# Designing a minibinder for signal peptidase I

The target is a plant signal peptidase I, possibly a single domain of it, and the binder is a 65-residue helical miniprotein.

Target sequence: MNKYLISMEADIFNSPKDAEEVSLYQPIAENSSRSRKIVTFALARAFSSLNLATAISQSLFGELRFISSKSMLPTLEVGDRVIVEKISYLFRNPNIHDIVLFRPPPTLQAHGYHSNDIFVKRVIAKAGDTVEVKDGKVFVNSVARKEDFVNPMMYTMSAQRIQKGCVFVLGDNRNHSNDSHIWGALPVKNILGRSVFRYWPPEQAGSTV

Starting binder: MDLTKEDLIDFLREQGLDTSEIDDDFFTEEEYEGYFSNFRKKGPKTALIGFEAFFLEKRAERRAQ

Predicted starting complex, target first:
Amino acid sequence: MNKYLISMEADIFNSPKDAEEVSLYQPIAENSSRSRKIVTFALARAFSSLNLATAISQSLFGELRFISSKSMLPTLEVGDRVIVEKISYLFRNPNIHDIVLFRPPPTLQAHGYHSNDIFVKRVIAKAGDTVEVKDGKVFVNSVARKEDFVNPMMYTMSAQRIQKGCVFVLGDNRNHSNDSHIWGALPVKNILGRSVFRYWPPEQAGSTV
Amino acid sequence: MDLTKEDLIDFLREQGLDTSEIDDDFFTEEEYEGYFSNFRKKGPKTALIGFEAFFLEKRAERRAQ
């Protein structure tokens, strides 16, 4: 298994045993806080200038990961390899539509997942929003979301207000995703970064934003 | 008109990467053709970014040997 590939698990609906995890490997962490600060500044500039090699080599600011679950279909397929960006969330909270990487909160861990498992889902709503699922659609603040990329949801969820410090996440494969419609809001503190680019397969390389 | 293998490798050099590890067997013809196909459909930006990320993965894998 490639040491620099980190499996992102997003469960199929109703089956925590289908989760798969590969070894997490990251480049050597910096030994000096001053060295890390210099690297942080350089990497922020590199992302604005598309210097991704420097960003990824430091691993604190970017990672290469592969997709091991169908929960983000059709957006991300099993075997896709993506660049995960970790700098933006030092300066802002997740936005609507961000594809976030996160560790499971306690409510998801209660479904048989380990704290070291890593999941990928899309942010649907933020703190202060009210989310409801009905008539095969997700409603945020009583407004149906136009979502051409998903099939109608076969479940319902009564209106729920998203608490401070949290987001609401769903897999793009709505009816085959273990996400916030099952286990509730996701604390922002659990979010590690966001997917920004698929680099493999080569024919499908492009932005995931 | 078309993206070439040398164009891809030159891009890596422009990013400050050492390309001396890239021998005839480092990338397969299918891998190169995948990024050429991406270039033809989406232009140079996504192909070059993708190729650089893939190079970093392969280099790390080979150095772990």

The site on the target combines strand residues R81, I83, F197, Y199 and W200, a short helix and loop spanning P202 to G206, and a helical patch around L52 and A53. All structures and binding outcomes here are computed rather than measured. Each candidate is built on and compared with the baseline, the best design so far.

## The strands and the adjoining backbone

True or false: is N38T+I49F+E57W predicted to bind less tightly than the starting design? True, far less tightly. Binder N38 originally hydrogen-bonds to the backbone of target P202 and A205, and binder I49 rests against target F197. Binder E57 forms a salt bridge with target R81 and a hydrogen bond with target Y199. Tryptophan cannot keep that charge pairing, but the candidate has no reliable modelled position, and any of the substitutions could be responsible.

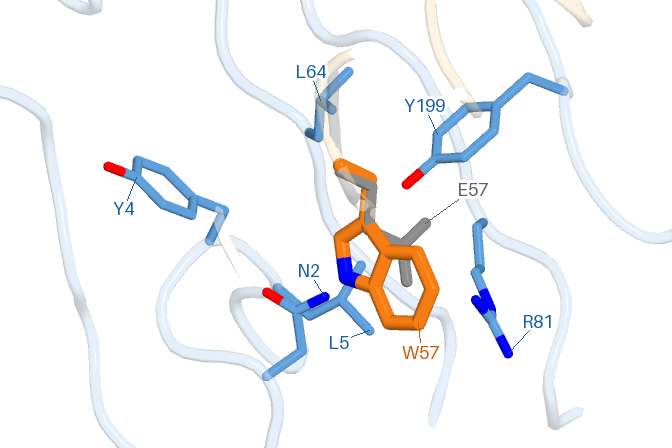
E57W near target R81 and Y199, with the old side chain gray, the new one orange and target residues blue. Only one of the repeated predictions is pictured each time, with dashes for its possible hydrogen bonds; the text goes by what most predictions agree on, which may be fewer bonds.

Is Y35F+G50F+F54Y predicted to improve on the baseline? No, it is a large step backward. Binder Y35 hydrogen-bonds to the backbone of target Y199, binder G50 grazes target F197 and Y199, and binder F54 lies against target Y199 and W200. Y35F removes a hydroxyl and G50F may crowd the strands, though no dependable complex emerges to test either explanation.

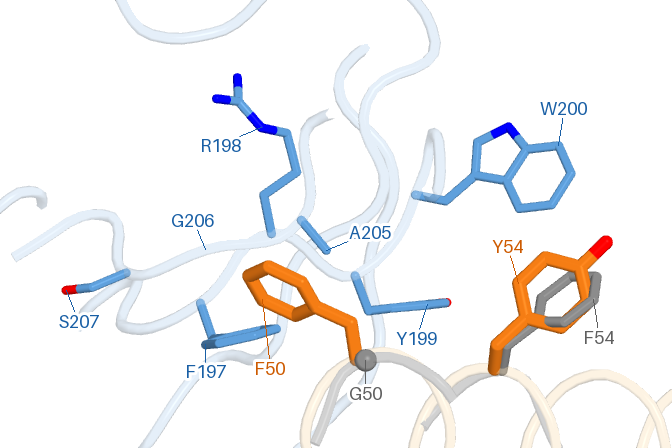
F54Y and G50F beside target F197, Y199 and W200.

Suppose N38Y+I49V+F54W were introduced: what would happen to binding? It would probably weaken sharply. The compact amide of binder N38 gives way to a ring, while the side chain facing target F197 shrinks and the one facing target W200 grows. A poorer fit is plausible, but the new contacts are uncertain.

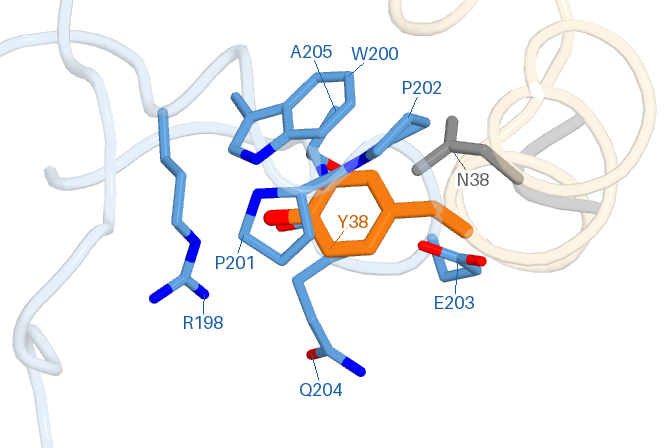
N38Y near target P202, Q204 and A205.

## Along the binder's third helix

Is P44R+E61A likely to gain or lose affinity? It is likely to gain, and it becomes the baseline. Neither position holds a lasting contact with the target before or after. The binder shifts, however, and its K42 gains a hydrogen bond to the backbone of target Q204 while nearing the like-charged target R198. The benefit seems indirect and cannot be assigned to either substitution alone.

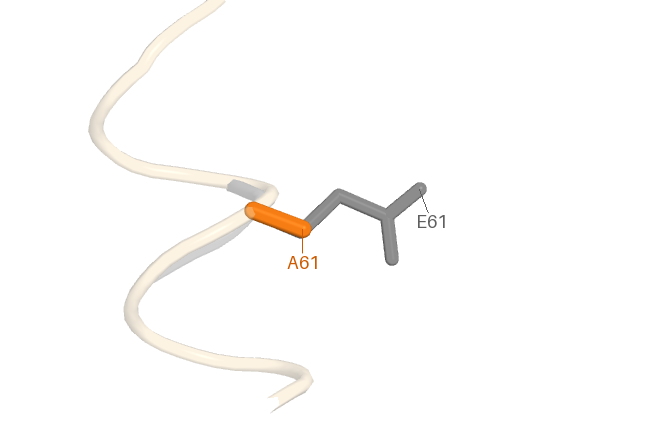
E61A on the binder, with no target residue close enough to draw.

Is K42T+E52P+E57F worth making? Probably not; binding is predicted to fall steeply. Binder K42 bonds to the backbone of target Q204 and A205, binder E52 leans on target L52, and binder E57 pairs with target R81. The candidate cannot be placed reliably, but threonine's shorter reach, proline's strain on a helix and the missing negative charge are all possible costs.

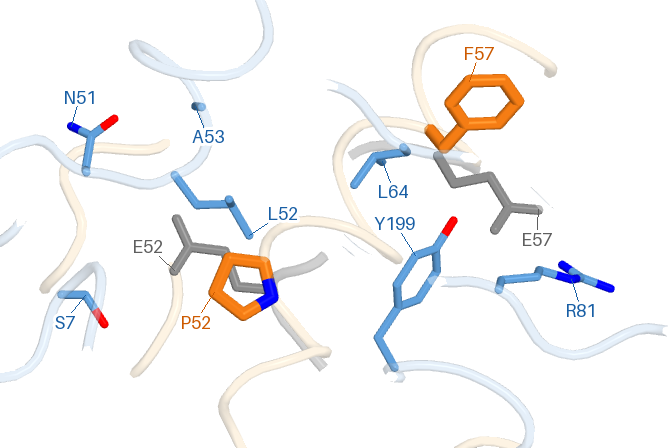
E57F and E52P near target L52, R81 and Y199.

## The rim around target W200 and P202

True or false: is E31Q+K45P expected to bind less tightly than the baseline? True, by a wide margin. Binder E31 sits against target W200, and binder K45 against target L5. Glutamine keeps the shape but drops the charge, while proline shortens the side chain and restricts the backbone. Without a trustworthy bound structure, the cause stays open.

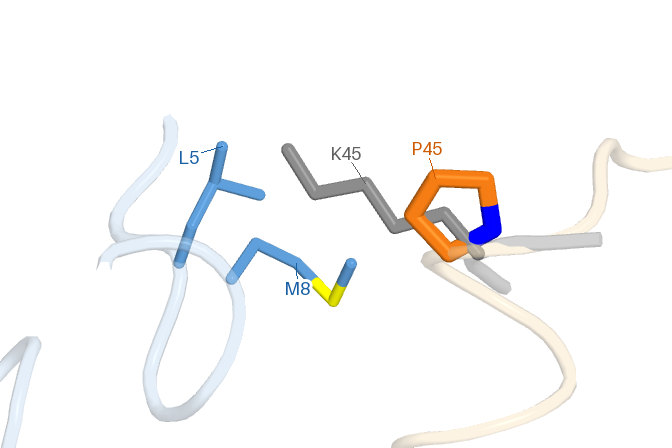
K45P near target L5 and M8.

Would Y35K+E52R+F54M be an improvement? No, the prediction is a major setback. The binder gives up aromatic rings that meet target Y199, W200 and P202, and reverses a charge beside target L52. Flexible chains may cover this surface less well than rings, although their placement is unresolved.

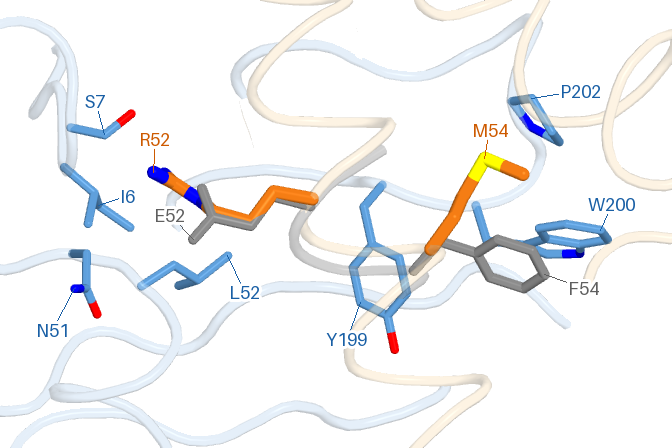
E52R and F54M near target L52, Y199 and W200.

What would happen if the binder carried Y35F+S37N+N38Q? Binding would probably weaken greatly. Binder F35 touches target W200 and P202 but lacks the hydrogen bond to target Y199. Binder Q38 keeps the backbone bond to target A205 but loses that to P202, and binder position 37 stops grazing target E203. As the binder shifts, its K42 also releases target Q204. These lost backbone bonds may explain why such conservative substitutions cost so much.

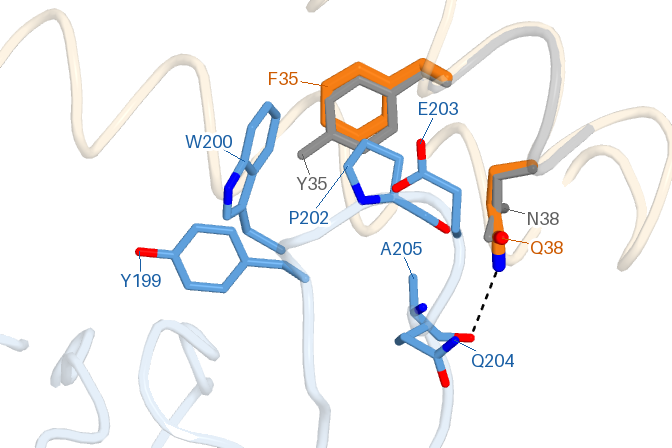
N38Q and Y35F beside target Y199, W200, P202 and A205.

Should G50A+F54L+E57Y gain or lose affinity? It is likely to lose a great deal. Leucine removes the ring facing target Y199 and W200, tyrosine cannot form the salt bridge to target R81, and alanine adds a methyl near target F197. No convincing complex is available to separate these effects.

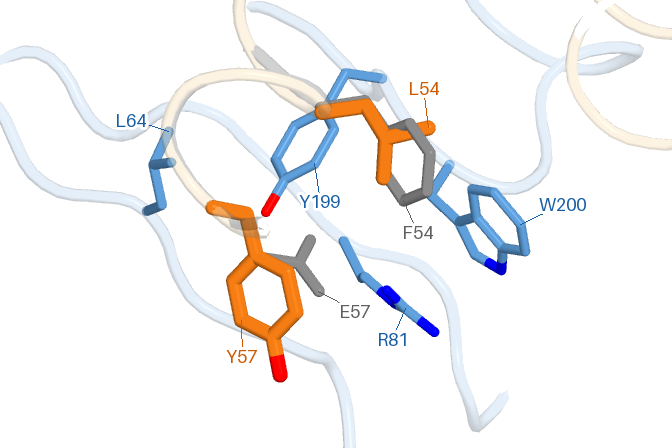
E57Y and F54L near target R81, Y199 and W200.

How about M1E+L8M+S37E: is it worth it? Probably, yes; a gain in binding is predicted, and all three substitutions join the baseline. Binder positions 1 and 8 have no persistent target contact before or after. Binder E37 presses against target E203, which serine only brushed, and a shift separates binder K42 from target R198. One like-charge pairing thus replaces another, so the contacts do not clearly explain the gain.

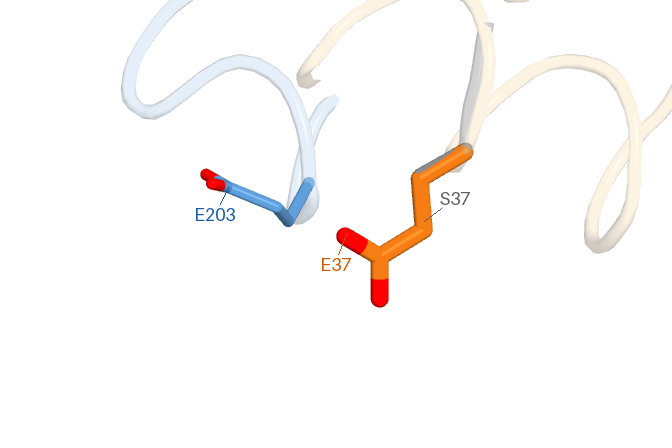
S37E beside target E203.

## The helical patch and the flanks

True or false: should Y35I+I49A+L56F bind less tightly than the baseline? True, a large drop is predicted. Isoleucine cannot make binder Y35's hydrogen bond, and alanine offers target F197 less surface. Binder L56, which nestles against target L52 and A53, becomes bulkier. Each could hurt, but the candidate's position is too uncertain to tell.

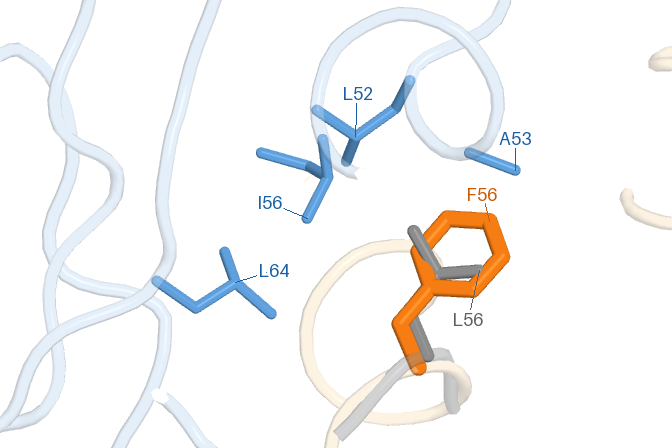
L56F near target L52, A53 and I56.

Is L17V+A60F predicted to be an improvement? No, it is a step backward. Binder L17 rests on target A53, which the shorter valine hardly reaches. Binder position 60, previously without a stable contact, only skims target I12 as the binder shifts. That light touch may be too little to offset the lost packing.

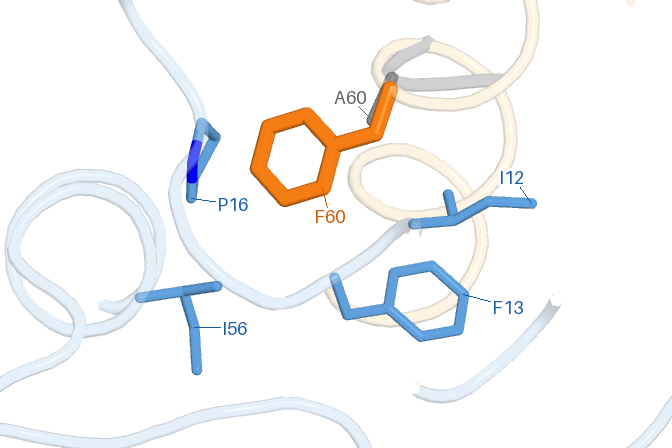
A60F near target I12, F13 and I56.

Suppose the binder took on K42P+A61V: how would binding respond? It would probably become much weaker. Binder K42 bonds to the backbone of target Q204 and A205, whereas binder A61 merely grazes target Y4. Proline cannot donate those bonds and may distort the second helix, though it is not tested alone and no reliable complex results.

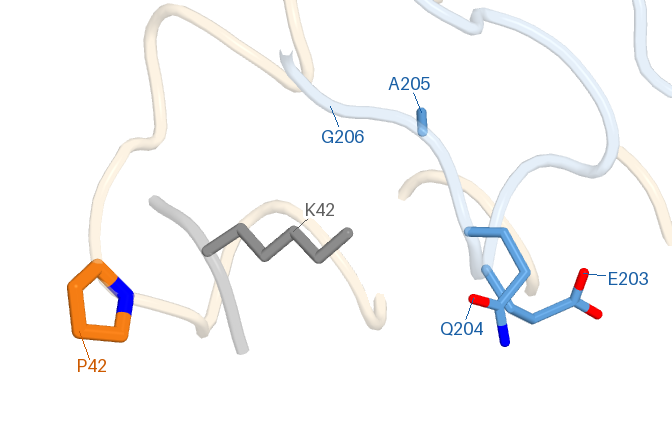
K42P near target Q204 and A205.

Is E37A+E52I+F54V more likely to gain or lose affinity? It is likely to lose. Binder V54 still meets target Y199 and W200, but binder A37 lets go of target E203, and binder position 52 moves from target L52 to A46. Binder L17 and L56 also leave the helical patch. New contacts, including binder I49 on target F47 and binder L56 on target V39, apparently do not compensate.

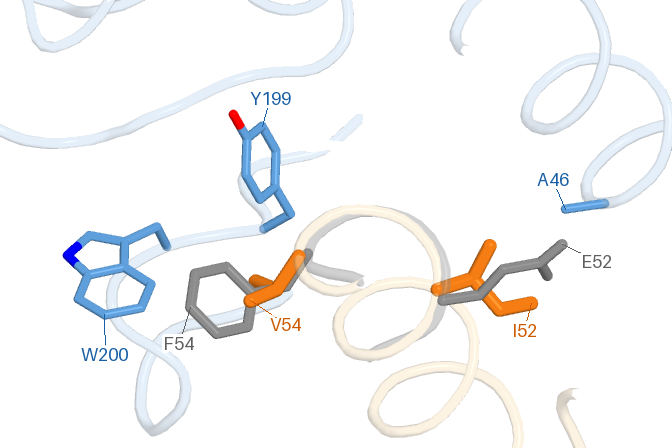
F54V and E52I with target A46, Y199 and W200.

## Around target F197 and Y199

Would Y35H+E37K be worthwhile? Probably not; predicted binding falls a long way. Histidine may be too short to reproduce binder Y35's bond to the backbone of target Y199. Lysine could in principle attract target E203, but the new contacts are unresolved, and any attraction fails to rescue the pair.

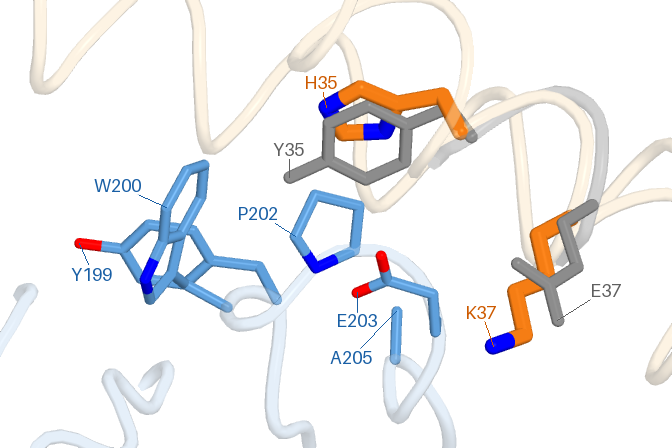
Y35H and E37K near target Y199, P202 and E203.

True or false: is G50A+F54W predicted to bind less tightly than the baseline? False; computed binding is roughly equal, and the baseline stays. Binder A50 settles against target F197 and Y199, which glycine only grazed, and binder W54 adds target R81 to the ring's existing contacts. However, binder Y35 loses its backbone bond and binder A53 loses target I83, so gains and losses may cancel.

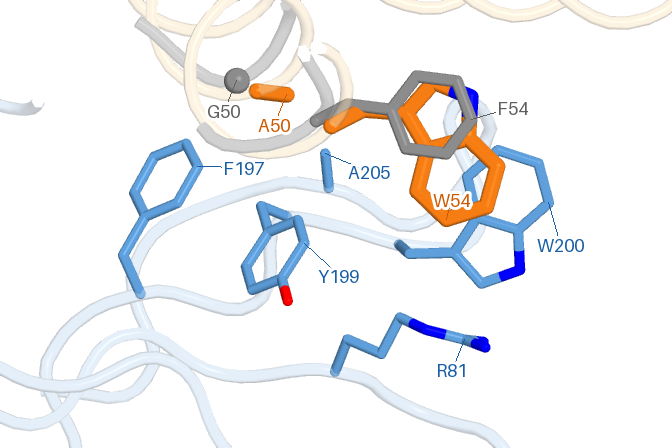
F54W and G50A beside target R81, F197, Y199 and W200.

Does N38H+I49Y improve predicted binding? No, it is far worse. Rings replace both the binder amide that bonds to target P202 and A205 and the branched side chain on target F197. Crowding is a reasonable guess, with no dependable structure to confirm it.

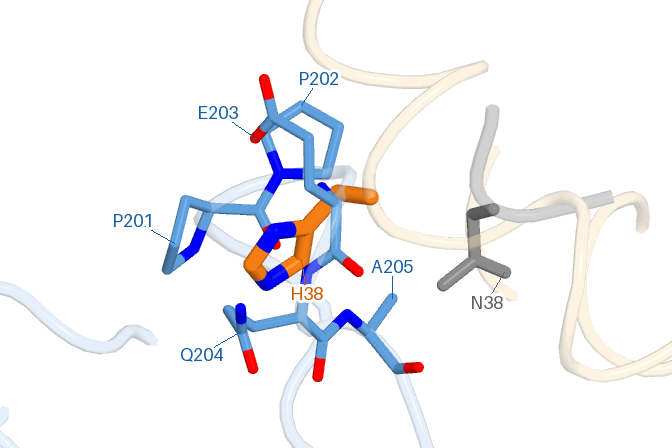
N38H near target P202 and A205.

## The whole interface

The best design carries M1E+L8M+S37E+P44R+E61A and is predicted to bind far better than the start, with a confidently modelled interface.

Final binder: EDLTKEDMIDFLREQGLDTSEIDDDFFTEEEYEGYFENFRKKGRKTALIGFEAFFLEKRAARRAQ

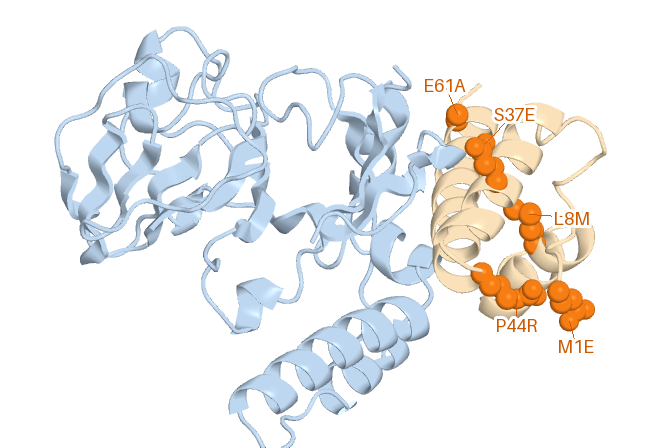
The final complex, with the target pale blue, the binder pale orange and the substituted side chains as orange spheres.

The predictions favor a binder that hydrogen-bonds to the target's backbone through tyrosine at 35, asparagine at 38 and lysine at 42, and pairs glutamate at 57 with target R81. They also favor hydrophobic cover: binder I49 on target F197, binder A53 on target I83, and binder leucines 17 and 56 on the helical patch. Binder position 54 suits an aromatic ring against target Y199 and W200, either phenylalanine or, alongside alanine at 50, tryptophan.

The predicted gains come from peripheral substitutions that leave this core intact. Candidates fare poorly when they put proline into the contacting helices, place rings at binder positions 38, 49 or 50, or replace the polar anchors. Because substitutions always come in groups, each single-position preference remains an inference.